The target was a transcriptional regulator from Acidithiobacillus, possibly a single domain of the full protein, and the binder was a 118-residue nanobody (VHH).

Target sequence: MNLISYLDEFGNSALAQALGVTPSLISQWKTGRRNISPESAIRIERATAGAVTRAELRPDIFGPLGGIRDQGAV

Starting nanobody: QVQLQESGGGLVQAGGSLRLSCAASGYSLSNFIVGWYRQAPGKEREFVAAINGDGRTLYADSVKGRFTISRDNAKNTVYLQMNSLKPEDTAVYYCAAVNLSYGAIAYWGQGTQVTVSS

The site comprised the target's N-terminal Met1, the helical residues Ser5, Tyr6, Glu9, Phe10, Ala14, Gln17 and Ala18, and a stretch from Arg46 to Ala51 that runs out of a helix into a loop. Numbering is sequential along each chain and follows no antibody scheme. All structures and binding changes were computed by a model that assessed predicted interfaces, and none was measured.

## Variant 1: R56I

The binder's Arg56, in CDR2, lay against target Glu9. After R56I, the binder showed a large predicted loss in affinity relative to the starting design, which remained the running best. No reliable complex was obtained. A plausible reason is that a branched hydrocarbon makes a poor neighbour for a charged carboxylate.

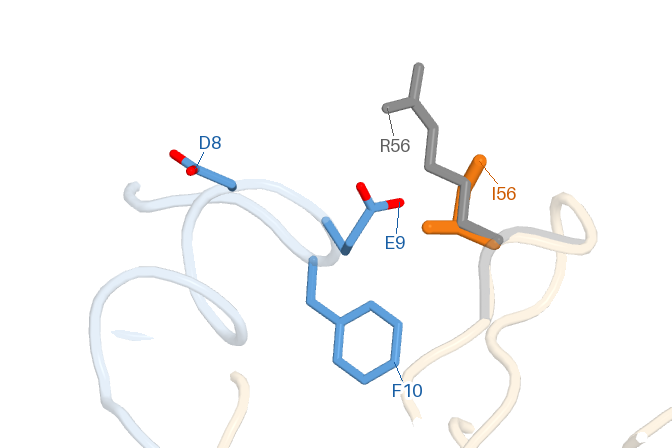
R56I overlaid on the earlier pose near target Asp8, Glu9 and Phe10, with the old side chain gray, the new one orange and target residues blue. In every panel, a dashed line is a polar contact in that particular model; only those that persist from model to model count as bonds in the text.

## Variant 2: I33V

Ile33, in CDR1, rested on the ring of target Phe10. When I33V was introduced, the modelled complex was much weaker, and the change was dropped. The binder could not be placed with confidence. Valine is only one carbon smaller, which suggests that contact with Phe10 depended on the full reach of isoleucine.

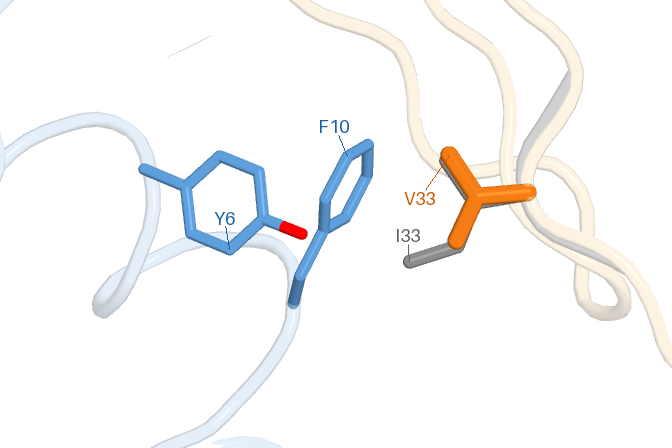
I33V overlaid on the earlier pose beside target Tyr6 and Phe10.

## Variant 3: I51Y

Ile51, in CDR2, only grazed target Phe10. I51Y rendered the binder far less potent in the prediction and was not kept. No dependable binding geometry emerged. This position usually points into a nanobody's core, so the large ring may have disturbed the support for neighbouring Ala50 and Asn52, both of which touched Phe10.

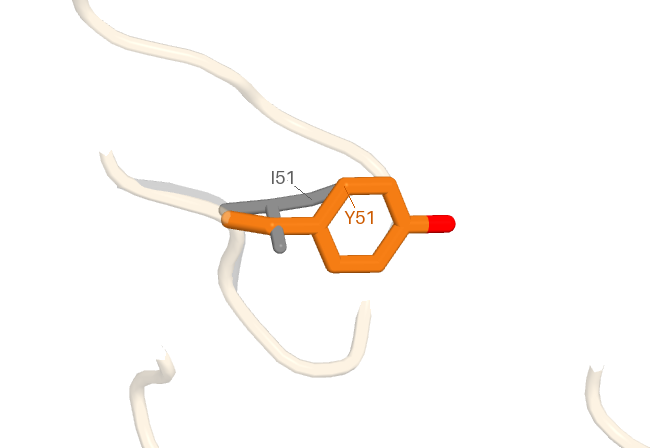
I51Y overlaid on the earlier pose, with no target residue near enough to draw.

## Variant 4: L100Q

Leu100, in CDR3, covered target Ala14 and Ala18. L100Q was flagged as probably neutral for predicted affinity, and the running best stood. Glutamine made only light contact with Ala14, Gln17 and Ala18, while the binder's Arg56 gained contact with Phe10. The small alanine patch apparently tolerated a polar side chain of similar reach.

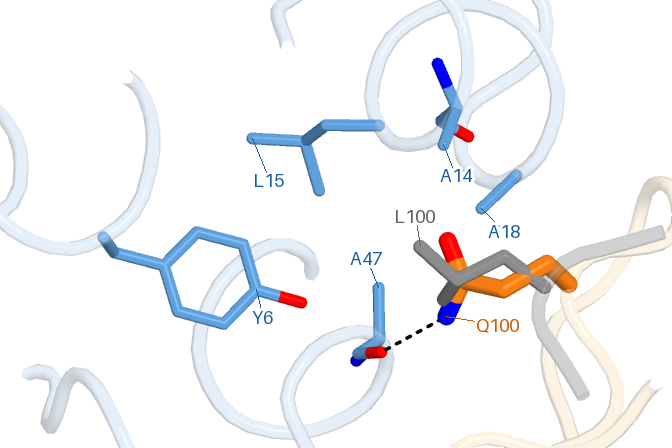
L100Q with target Tyr6, Ala14, Leu15, Ala18 and Ala47.

## Variant 5: N99D

Asn99, in CDR3, had no persistent contact with the target. With N99D introduced, predicted binding improved greatly, and this variant became the running best. Asp99 likewise made no lasting contact. Arg56 gained contact with target Phe10, but it had also done so with L100Q, to no net benefit. The contacts therefore left the gain unexplained, although an effect of the new charge on the loop's shape is conceivable.

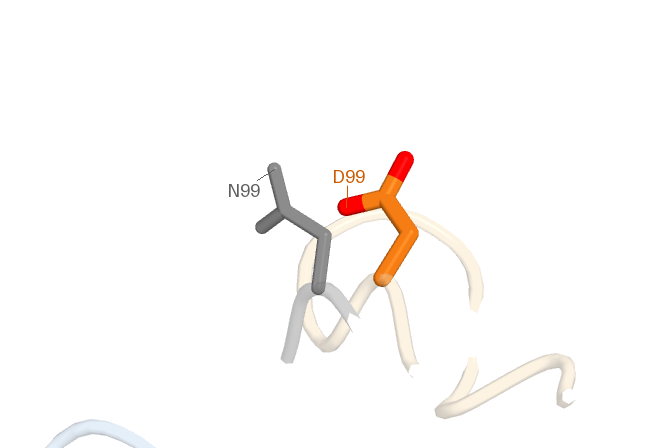
N99D, with no target residue near enough to draw.

## Variant 6: R56I+Y59F+G103I

In the running best, Arg56 touched target Glu9 and Phe10 and formed a salt bridge with Glu9. Tyr59 in CDR2 brushed Met1, and Gly103 in CDR3 brushed Ala18. According to the model, R56I+Y59F+G103I likely diminished binding by a large margin, and the set was discarded. The complex was too uncertain to read. R56I had been damaging alone and might have sufficed here, so the other two changes could not be judged.

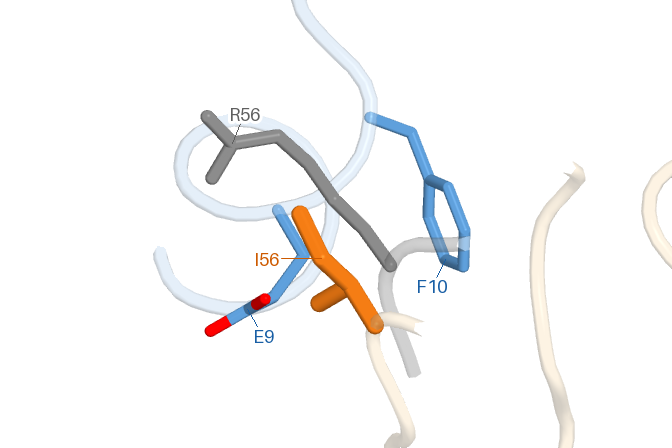
R56I beside target Glu9 and Phe10.

## Variant 7: L29I+V98I+I105T

Val98, in CDR3, lay against target Ala49, whereas Leu29 in CDR1 and Ile105 in CDR3 had no regular target partner. After L29I+V98I+I105T, the binder showed a predicted gain in affinity, and all three changes entered the running best. Ile98 reached Thr48 as well as Ala49, while Ile29 and Thr105 stayed clear of the target. The extra carbon at 98 may have improved the fit against this stretch, but no variant isolated its contribution.

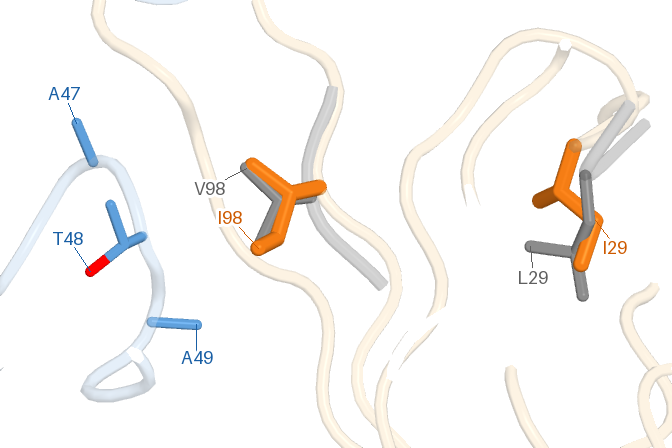
V98I and L29I, with target Ala47, Thr48 and Ala49.

## Variant 8: A50I+L100V+A104G

The binder's Ala50 touched target Phe10, Leu100 covered Ala14 and Ala18, and Ala104 in CDR3 met Ala47. When A50I+L100V+A104G was introduced, the computed complex was much weaker, and none of the changes was retained. No credible pose was found. Isoleucine could have crowded Phe10, valine could have fallen short of the alanine patch, and glycine removed a contacting methyl group. These effects could not be separated.

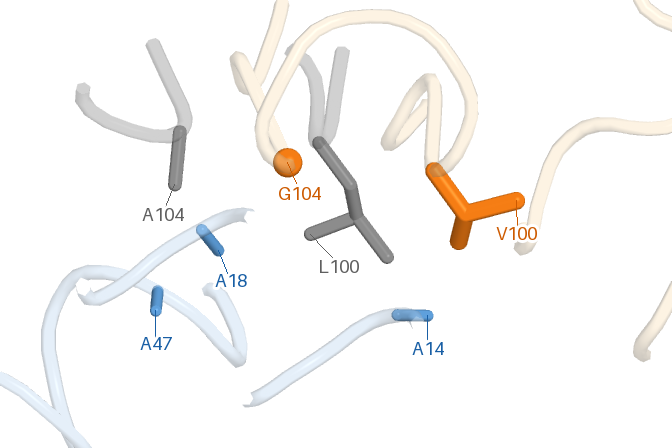
L100V and A104G with target Ala14, Ala18 and Ala47.

## Variant 9: R56I+L100V

Arg56 paired with target Glu9 and touched Phe10, while Leu100 lay over Ala14 and Ala18. R56I+L100V rendered the binder far less potent in the model, leaving the running best unchanged. The binding mode was unresolved. Since R56I alone had produced a similar result, this variant said little about valine at 100.

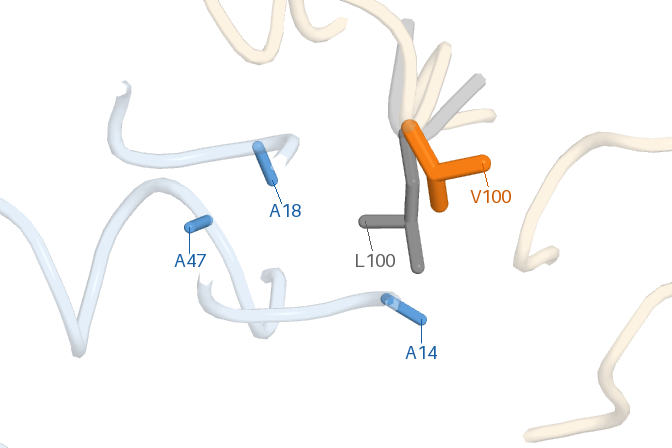
L100V with target Ala14, Ala18 and Ala47.

## Variant 10: R56F

This change replaced only Arg56, the partner of target Glu9 and Phe10. R56F was flagged for a large predicted loss in affinity and was rejected. The model found no convincing placement. An aromatic ring might in principle stack with Phe10, but the result suggested that phenylalanine, like isoleucine, was ill suited to the polar surroundings of Glu9.

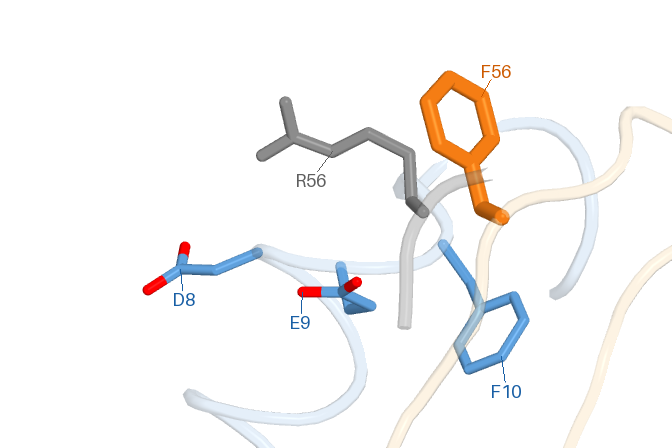
R56F near target Asp8, Glu9 and Phe10.

## Variant 11: R56N

Arg56 was again replaced, giving up the positive charge of its salt bridge with target Glu9. With R56N introduced, predicted binding stayed about the same, and the running best kept arginine. Asn56 still touched Phe10 but no longer contacted Glu9. The salt bridge thus appeared dispensable. Taken with the isoleucine and phenylalanine variants, this implied that polarity mattered more than charge at this position.

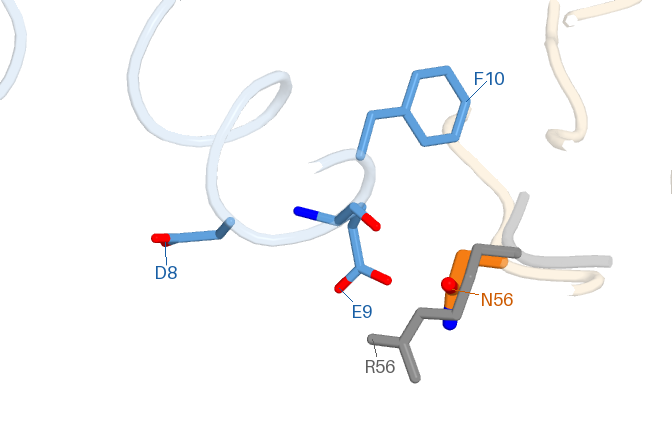
R56N near target Asp8, Glu9 and Phe10.

## Variant 12: I33W+I51F

Ile33 bore directly on target Phe10, and Ile51 lay at the edge of contact with it. According to the model, I33W+I51F likely diminished binding severely, and the pair was set aside. No trustworthy complex resulted. Tryptophan may have overfilled the space around Phe10, and phenylalanine at 51 resembled the tyrosine tried earlier. Either could have been responsible.

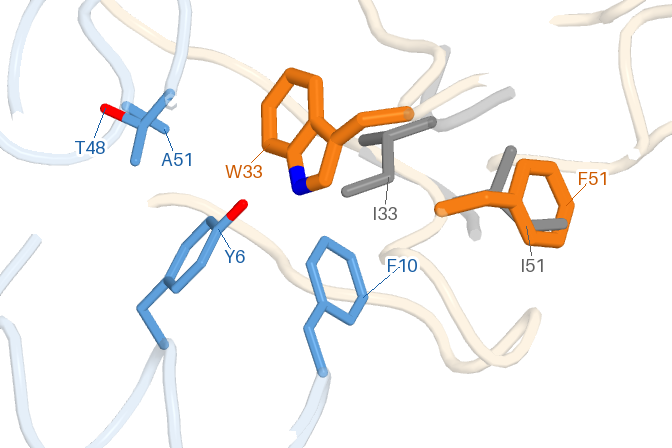
I33W and I51F overlaid on the earlier pose, with target Tyr6, Phe10, Thr48 and Ala51.

## Variant 13: N52H+I98K

Asn52, in CDR2, flanked target Phe10, and Ile98 sat against Thr48 and Ala49. After N52H+I98K, the binder showed a large computed loss in affinity, and neither change was carried forward. Its position on the target was uncertain. Lysine would bring a charge into a largely nonpolar contact and histidine would add bulk beside Phe10, but neither was tested alone.

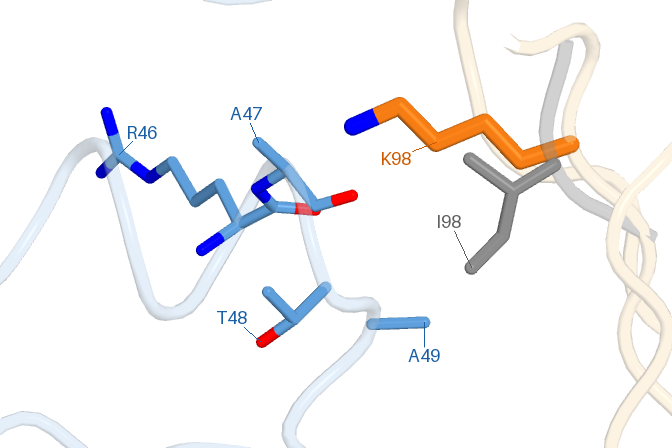
I98K overlaid on the earlier pose, with target Arg46, Ala47, Thr48 and Ala49.

## Variant 14: L58Y

Leu58, in CDR2, nestled among target Met1, Tyr6, Glu9 and Phe10. When L58Y was introduced, the predicted complex was much weaker, so leucine stayed. The model did not settle on a binding mode. The hollow that accommodated leucine was probably too confined for a longer, rigid ring with a hydroxyl tip.

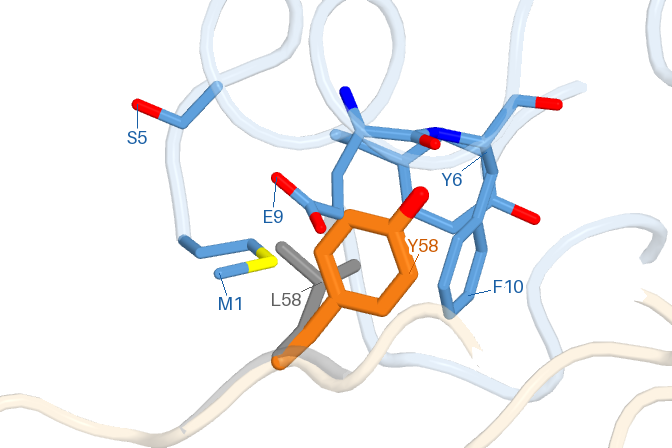
L58Y overlaid on the earlier pose among target Met1, Ser5, Tyr6, Glu9 and Phe10.

## Variant 15: I51T+I98D

Ile51 made marginal contact with target Phe10, while Ile98 covered Thr48 and Ala49. I51T+I98D rendered the binder far less potent in the prediction, and the running best was retained. No well-defined complex was produced. Burying a carboxylate against Thr48 and Ala49 would be costly, although this variant alone could not distinguish that from an effect of threonine at 51.

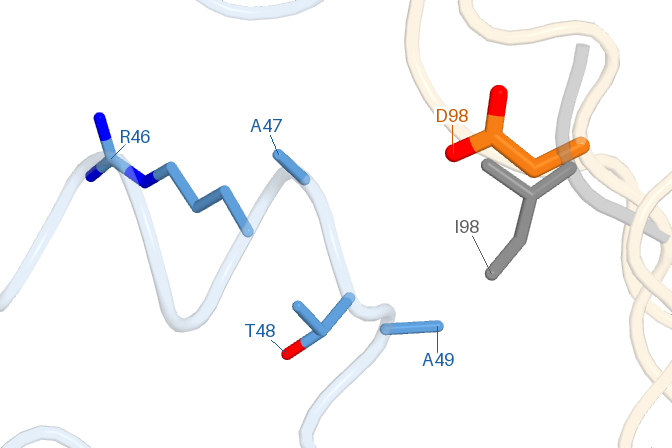
I98D overlaid on the earlier pose, with target Arg46, Ala47, Thr48 and Ala49.

## Variant 16: I51T+A106V

Ile51 skimmed target Phe10, and Ala106, in CDR3, only just reached Ala49. I51T+A106V was flagged for a predicted gain in affinity and became the running best. Thr51 kept the slight contact with Phe10, while Val106 pressed more fully against Ala49. Better nonpolar packing there was a plausible cause, though the two changes were not separated. Because threonine at 51 was tolerated here, I98D became the likelier source of the loss in the preceding variant.

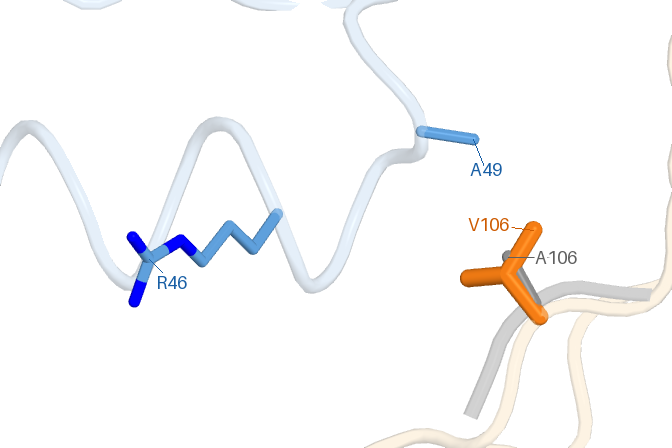
A106V with target Arg46 and Ala49.

## The final design

The best design overall was variant 16, which carried L29I+I51T+V98I+N99D+I105T+A106V. It was predicted to bind far better than the starting nanobody, and its interface was modelled with confidence.

Final sequence: QVQLQESGGGLVQAGGSLRLSCAASGYSISNFIVGWYRQAPGKEREFVAATNGDGRTLYADSVKGRFTISRDNAKNTVYLQMNSLKPEDTAVYYCAAIDLSYGATVYWGQGTQVTVSS

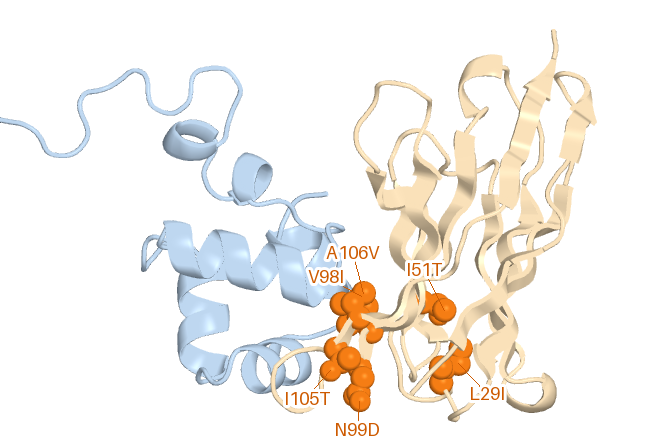
The whole final complex, with the target pale blue, the binder pale orange and the side chains that differ from the start as orange spheres.

## What the target wants from a binder

The predictions favored a close fit around target Phe10, supplied by the binder's Ile33, Ala50, Asn52, Arg56 and Leu58. Medium-sized aliphatic side chains suited 33 and 58, where valine and tyrosine, respectively, were enough to cause large predicted losses. Larger residues at 50 and 52 appeared only in unfavorable combinations. Position 56, beside Glu9, favored a polar residue, either arginine or asparagine, and position 51 accepted isoleucine or threonine.

Around target Thr48 and Ala49, the predictions favored branched nonpolar residues, Ile98 and Val106, although each arrived with other changes. The framework also contributed: Tyr37 hydrogen-bonded to the backbone of both target residues, Trp108 touched Ala49, and Phe47 lay against Met1 and Ala51. Elsewhere in CDR3, leucine or glutamine served at 100 over Ala14 and Ala18, Gly103 made a backbone-to-backbone hydrogen bond with Ala18, and Ala104 met Ala47. Aspartate was strongly favored over asparagine at 99 despite making no lasting target contact.

Overall, the predictions argued against hydrophobic residues at 56, bulky rings at 51 and 58, shortening Ile33 and, less directly, placing a charge at 98.